# Side-chain swaps in a nanobody against a bacterial STAS domain-containing protein

Target, a bacterial STAS domain-containing protein: MFEVEALVAKNRLVVRLWGDLTADEARRVGDAAVAAIDRLRPRFDLLSDLKGVTSLCSESTVQMRRIMEAAKARGFRRVVRVVGRSAEAALVFERTSREMGYDAYLAFSLEEAERLLDVGAP

Starting nanobody, numbered sequentially along the chain: EVQLVESGGRLVRTGGSLRLSCAASGSILNFLQIGWFRQAPGKEREVVALIRRDDGSPWHADFVKGRFTISRDNAKNTVYLQMNSLKPEDTAVYYCAAFFKDDPQYYWGQGTQVTVSS

A model of the two together, with the target as the first chain:
């Protein structure tokens, strides 16, 4: 399951994932996120909420790379990732972000992530 | 310049305990979170535990939960990793890393070797 939203007023891409993410869902997340980036201004923030994720597939990594390539081309500012109790999802995404040359702040709750990003709003 | 210095890594037997230390020093130290990552031979670096600067809230990866405990001493500007019930799978180089508010990236220490023998 997933939700993708461009918060234009906050210049923020929000991606929420939960449950078992299928390959088809991962491709749909990629499509929606890339389209949402076009509606944002340079130096946008990316908030990725993984708290509810139970399993990922290899297509999730492919689509994360695709999204982040589009984000780099547009010019993102910061990535905040909300982690849950499952370390597996956090580890996959942490490894992928290091491979792509950026770091994400690991928030322990959505409230913490929003508080951090709202302070630094453009 | 920020410097993170790890210490305490050594050889220990299975079931043993070890405490790692990370002292932060240098020209600027304004981190949002600091913690421990590890890299085993032939594996990718992975997050082990994190602690927030503001309120000291800890987070532990599931594979170490109940065995490792992150803590901090603000007076000494030091973060600790208490490692109990060590297993051969915990053998790795352990890195201290801090995420800074004004430059959103991790800064890394040089690492300390932990080896767990059977």
């Amino acid at each position: 399951m997933f939700e993708v939203e461009a918060l234009v007023a906050k210049n923020r891409l929000v991606v929420r994932l939960w449950g078992d993410l299928t390959a088809d869902e991962a491709r749909r997340v990629g499509d929606a996120a890339v389209a949402a980036i076009d509606r944002l201004r340079p130096r946008f923030d990316l908030l990725s909420d993984l708290k509810g994720v139970t399993s990922l597939c290899s297509e999730s990594t492919v689509q994360m790379r695709r999204i982040m390539e589009a984000a780099k081309a547009r010019g993102f500012r910061r990535v905040v990732r909300v982690v849950g109790r499952s370390a597996e999802a956090a580890l996959v995404f942490e490894r992928t972000s290091r491979e792509m040359g950026y770091d994400a702040y690991l928030a322990f709750s959505l409230e913490e992530a929003e508080r951090l990003l709202d302070v630094g709003a453009p | 310049e920020v410097q993170l210095v790890e210490s305490g890594g050594r050889l220990v037997r299975t079931g043993g305990s070890l405490r790692l230390s990370c002292a932060a020093s240098g020209s600027i130290l304004n981190f949002l979170q600091i913690g421990w990552f590890r890299q085993a031979p032939g594996k990718e670096r992975e997050v082990v535990a994190l602690i927030r600067r503001d309120d000291g809230s800890p987070w532990h990866a599931d594979f170490v939960k109940g065995r490792f405990t992150i803590s901090r001493d603000n007076a000494k500007n030091t973060v600790y990793l208490q490692m109990n019930s060590l297993k051969p799978e915990d053998t790795a180089v352990y890195y201290c890393a801090a995420f800074f508010k004004d430059d959103p990236q991790y800064y890394w220490g040089q690492g300390t070797q932990v080896t767990v023998s059977s």

All structures and binding effects described here were computed, and none was measured.

Variant 1. Phe99→His in CDR3 gave a predicted loss of affinity. Phe99 had rested against target Asp103, Ala104 and Tyr105, whereas the histidine variant could not be placed reliably. The smaller, more polar ring probably covered this patch less well. The starting design remained the template.

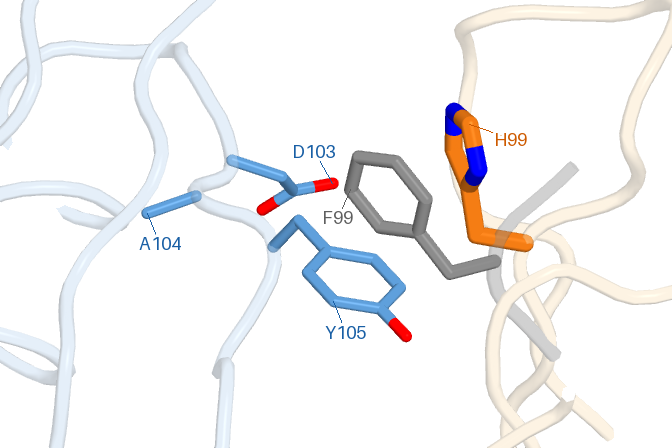
Phe99→His laid onto the template's pose, with the old side chain gray, the new one orange, and target Asp103, Ala104 and Tyr105 blue. Each close-up shows one of several predicted models, with close polar atoms joined by dashes; the text counts only contacts that most of the models share.

Variant 2. When Arg52→Val was introduced into CDR2, predicted binding weakened. Arg52 had touched target Phe108 and formed a salt bridge with target Glu112, despite the nearby positive charge of target Arg115. Valine, which lacks the reach and charge for that bridge, yielded no dependable complex and was dropped.

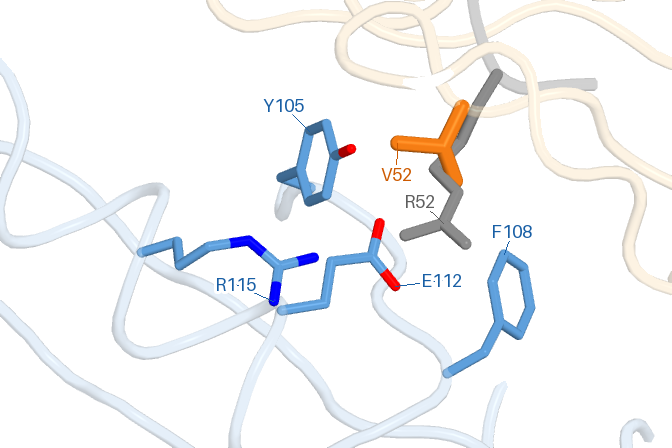
Arg52→Val with target Tyr105, Phe108, Glu112 and Arg115.

Variant 3. Given Phe99→Tyr and Gln105→Gly in CDR3, the binder was expected to bind about as before. Of the phenylalanine's three partners, Tyr99 kept only target Tyr105, while binder residue 105 grazed target Asp103 in either form. New hydrogen bonds from binder Trp59 to the target Gly84 backbone, and from the binder Lys101 backbone to target Arg78, may have offset the lost packing. The template was unchanged.

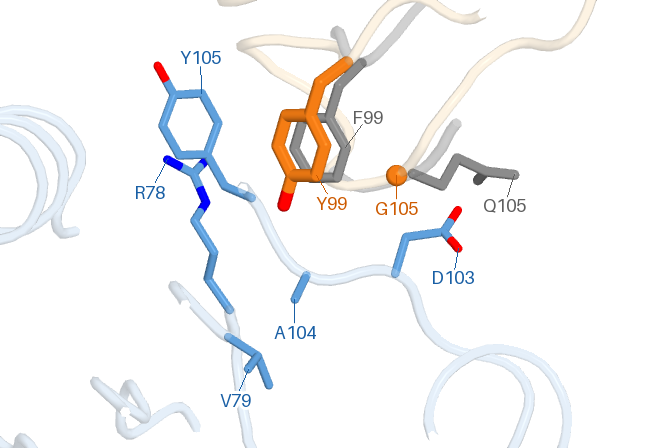
Phe99→Tyr and Gln105→Gly with target Arg78, Asp103, Ala104 and Tyr105.

Variant 4. The predicted effect of Phe99→Tyr and Lys101→Pro in CDR3 was a large improvement. Tyr99 retained the packing against target Asp103, Ala104 and Tyr105 and added a hydrogen bond to the Asp103 backbone. Pro101 brushed target Arg78, where lysine had made no lasting contact. Binder framework residues Phe37 and Val47 reached target Leu106, and binder Glu44 reached target Leu91, although binder Arg52 left target Phe108. Proline may have stiffened the loop in a shape that seated the tyrosine, but neither swap was tested alone. Both entered the template.

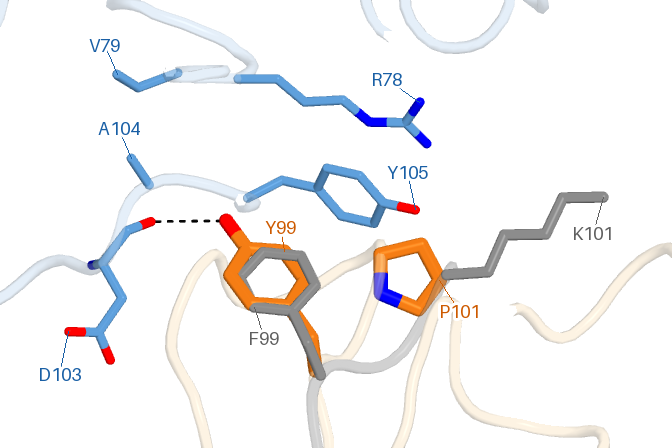
Phe99→Tyr and Lys101→Pro with target Arg78, Asp103, Ala104 and Tyr105.

Variant 5. Arg52→Tyr gave a large predicted loss of affinity. The template's arginine lay against target Glu112 and paired with its charge; with tyrosine, no convincing binding mode emerged. Together with the valine result, this suggested that bulk could not replace the positive charge. Arg52 stayed.

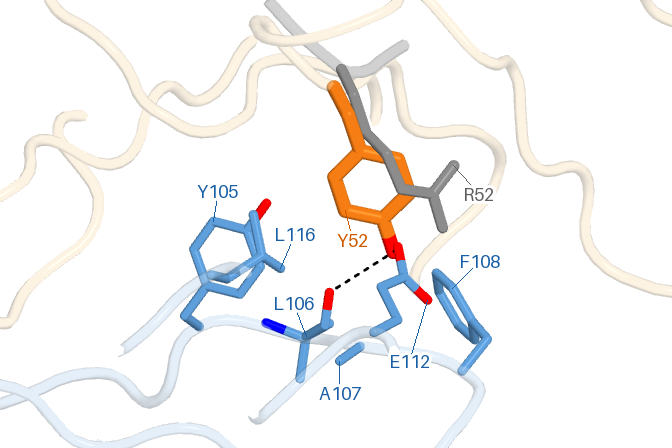
Arg52→Tyr with target Tyr105, Phe108, Glu112 and Leu116.

Variant 6. When Arg52→Ser and Tyr99→Lys were introduced, modelled binding was greatly weakened. The swaps removed both the side chain that bridged to target Glu112 and the ring that covered target Asp103 to Tyr105, leaving the binder's placement uncertain. Their shares of the loss could not be separated, and neither was kept.

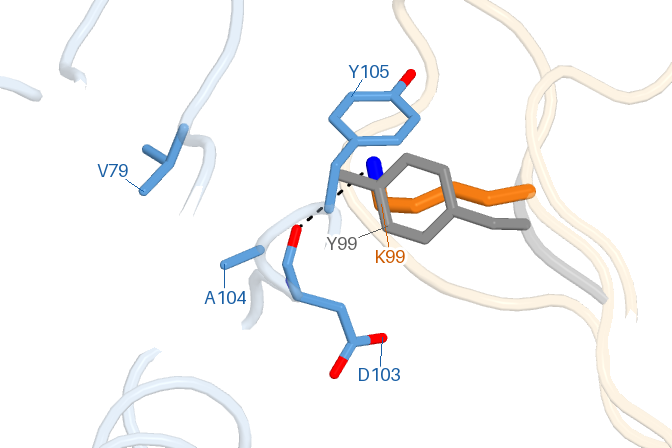
Tyr99→Lys with target Val79, Asp103, Ala104 and Tyr105.

Variant 7. Given Gln33→Gly in CDR1, the binder was expected to bind far worse. Gln33 had packed against target Tyr105 and hydrogen-bonded to both that residue and the target Leu106 backbone. The variant had no reliable pose, plausibly because glycine lacks the side-chain amide that held this strand. The template retained Gln33.

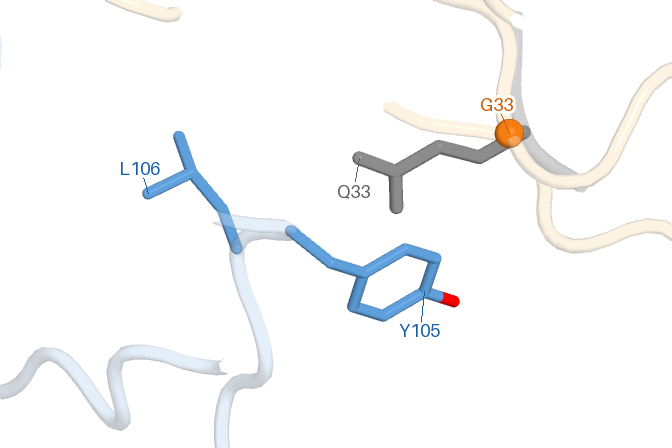
Gln33→Gly laid onto the template's pose, with target Tyr105 and Leu106.

Variant 8. Judged against the template, the computed effect of Pro104→Asn in CDR3 was an improvement. Asn104 preserved the main-chain hydrogen bond with target Asp103 and added a bond to the target Arg77 backbone. Proline cannot donate hydrogen bonds, so an amide probably suited this loop better. Binder Pro101 also settled against target Arg78 and binder Gln105 bonded to the target Gly101 backbone, while binder Phe37 and Glu44 lost their packing with target Leu106 and Leu91, respectively. Asn104 was carried forward.

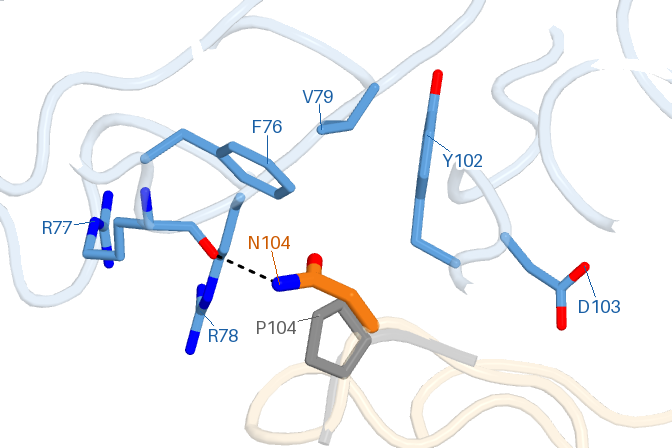
Pro104→Asn with target Phe76, Arg77, Arg78 and Asp103.

Variant 9. For Tyr99→Thr, the prediction was a large loss of affinity. Tyr99 had covered target Asp103 to Tyr105, with hydrogen bonds to the backbone at both ends of that stretch. Threonine gave no trustworthy complex, suggesting that a hydroxyl on a short, branched side chain was not enough. The swap was discarded.

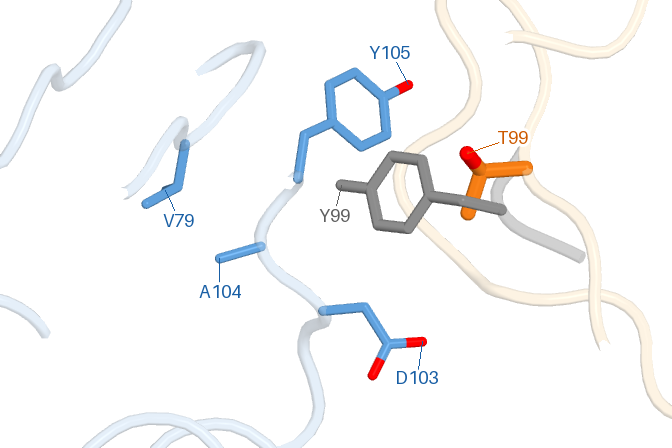
Tyr99→Thr with target Val79, Asp103, Ala104 and Tyr105.

Variant 10. Introducing Asn104→Gln and Gln105→Lys left predicted binding essentially unchanged. Gln104 kept both of the asparagine's hydrogen bonds and extended to target Phe76, but Lys105 lost the bond to target Gly101 and only skimmed the surface. Binder Phe37 and Glu44 regained their packing, while binder Leu50 and Pro101 lost theirs with target Leu106 and Arg78. Gains and losses appeared to cancel, and the template stood.

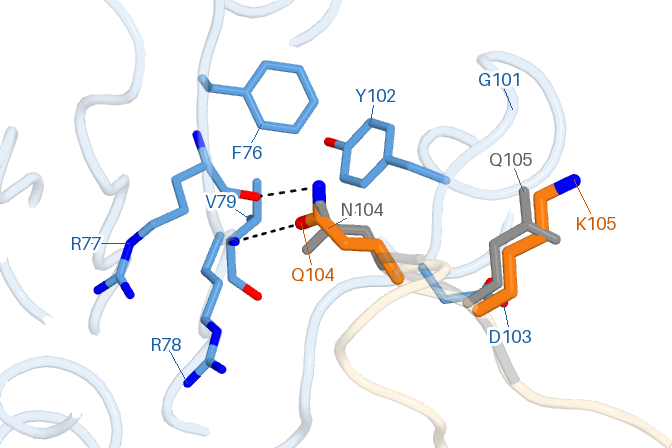
Asn104→Gln and Gln105→Lys with target Phe76, Arg77, Gly101 and Asp103.

Variant 11. With Leu32→Gln in CDR1, the binder was expected to bind much as the template did. Both side chains lay against target Tyr105 and Leu116, so the site seemed to tolerate a polar residue of similar size. Contacts added elsewhere, including a salt bridge from binder Asp102 to target Arg78, brought no evident benefit. Leu32 stayed.

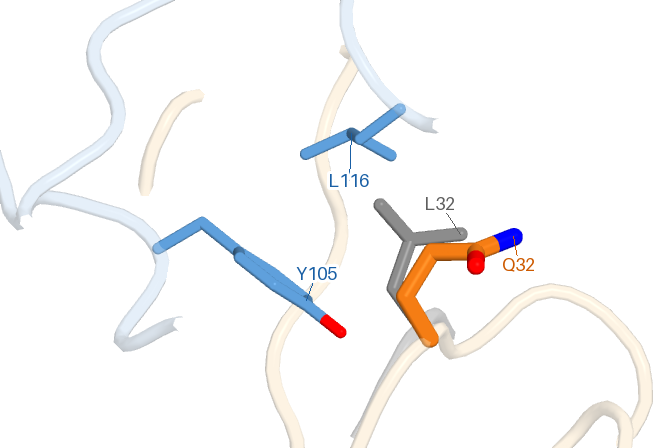
Leu32→Gln with target Tyr105 and Leu116.

Variant 12. The modelled effect of Phe100→Gly in CDR3 was an improvement. Neither residue held a steady contact with the target, so local contacts did not explain it. Elsewhere, binder Gln33 gained a hydrogen bond to target Tyr105, binder Phe37 and Glu44 returned to target Leu106 and Leu91, and binder Arg52 no longer sat near the like charge of target Arg115. Binder Leu32 and Leu50 lost contact with target Leu116 and Leu106. Glycine may have let the loop adjust and the interface resettle. This variant became the template.

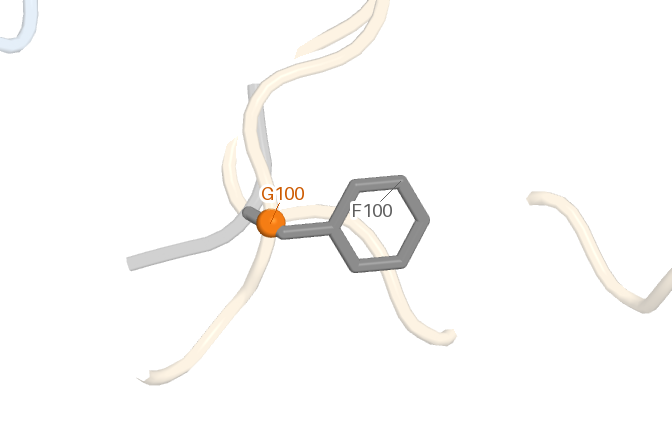
Phe100→Gly, with no target residue near enough to be drawn.

Variant 13. Tyr99→Gly gave a large predicted loss of affinity. The ring's packing and its bonds to the target Asp103 and Tyr105 backbones gave way to a faint touch on Tyr105. The binder shifted, losing the three contacts gained in variant 12. New ones, including a salt bridge from binder Glu44 to target Arg98, apparently could not compensate. The swap was set aside.

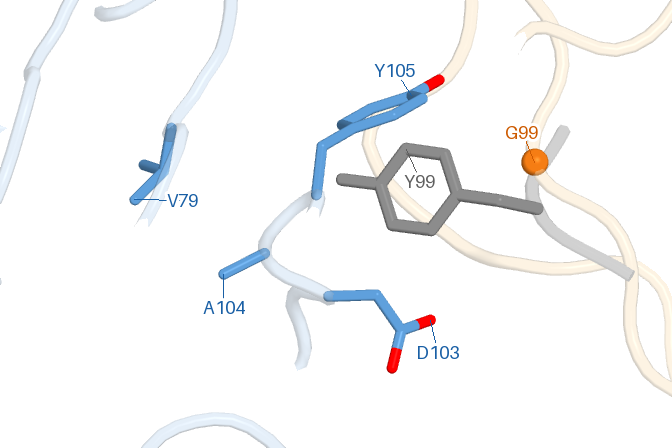
Tyr99→Gly with target Val79, Asp103, Ala104 and Tyr105.

Variant 14. When Tyr99→Asp was introduced, computed binding weakened sharply. No credible pose replaced the tyrosine's hold on target Asp103 to Tyr105. Loss of the ring was the likely cause, perhaps compounded by a negative charge near target Asp103. The template kept Tyr99.

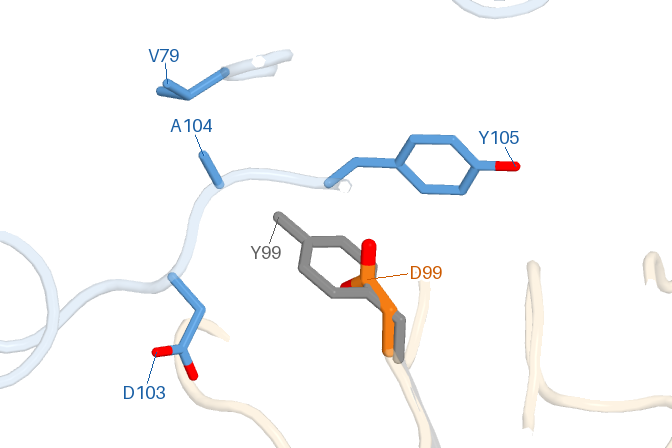
Tyr99→Asp laid onto the template's pose, with target Val79, Asp103, Ala104 and Tyr105.

Variant 15. Given Asn104→Ile, the binder was expected to bind worse. Isoleucine kept the main-chain bond with target Asp103 and leaned on target Phe76, but lost the bond to the target Arg77 backbone. Binder Tyr99 also lost its bond to the target Tyr105 backbone. Nonpolar contact seemed a poor trade for these hydrogen bonds, and Asn104 stayed.

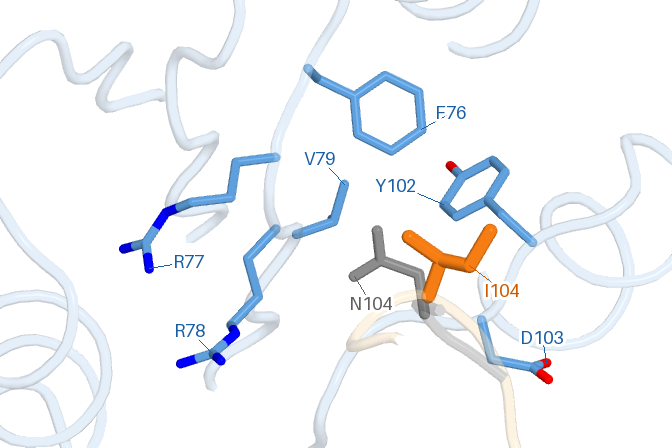
Asn104→Ile with target Phe76, Arg77, Arg78 and Asp103.

Variant 16. The predicted effect of Asp54→Asn in CDR2 together with Tyr99→Leu was a large reduction in binding. Asp54 had formed a salt bridge with target Arg115, whereas neutral Asn54 merely brushed target Leu116. Leu99 packed only against target Tyr105 and made neither of the tyrosine's hydrogen bonds. Either swap could have contributed, and neither was adopted.

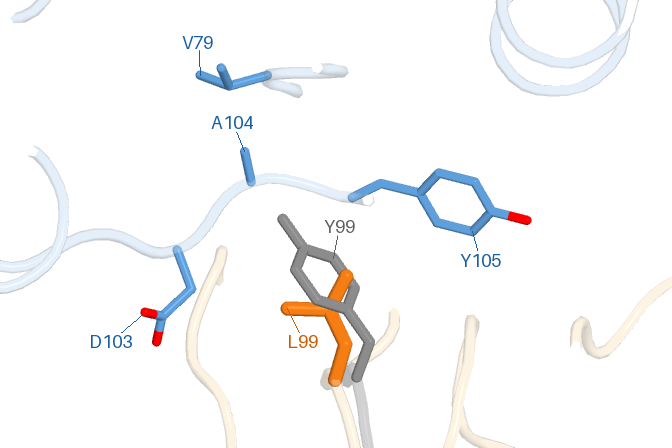
Tyr99→Leu with target Val79, Asp103, Ala104 and Tyr105.

The best design was variant 12, which carried Phe99→Tyr, Phe100→Gly, Lys101→Pro and Pro104→Asn. Its interface was modelled with confidence, and it was predicted to bind far better than the starting nanobody.

Final sequence: EVQLVESGGRLVRTGGSLRLSCAASGSILNFLQIGWFRQAPGKEREVVALIRRDDGSPWHADFVKGRFTISRDNAKNTVYLQMNSLKPEDTAVYYCAAYGPDDNQYYWGQGTQVTVSS

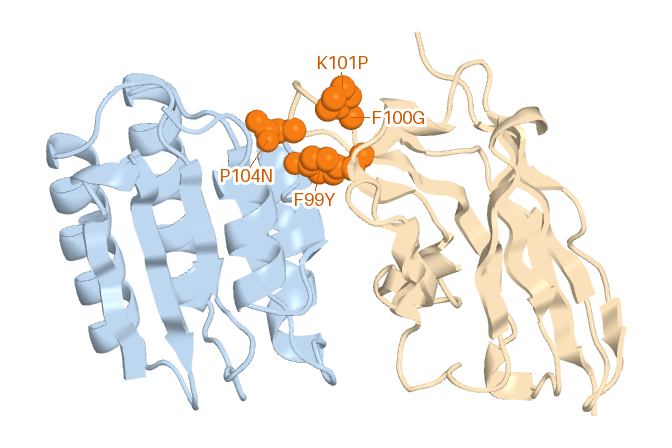
The whole final complex, with the target pale blue, the binder pale orange and the side chains that differ from the start as orange spheres.

Against this target, the predictions favored a binder that covered target Asp103 to Leu106 and hydrogen-bonded to its backbone. Binder Tyr99, Gln33 and Tyr106 did that work, with position 99 appearing to need a six-membered aromatic ring. Alongside them, the predictions favored an amide at binder position 104 for the target Arg77 backbone, and arginine at 52 opposite target Glu112. Binder Asp54 complemented target Arg115, although its contribution was never isolated. Gly100 and Pro101 probably helped by shaping CDR3, with proline's benefit seen only together with Tyr99, and binder position 32 accepted leucine or glutamine. The swaps to avoid were histidine or nonaromatic residues at binder position 99, uncharged residues at 52, glycine at 33, and a nonpolar side chain at 104.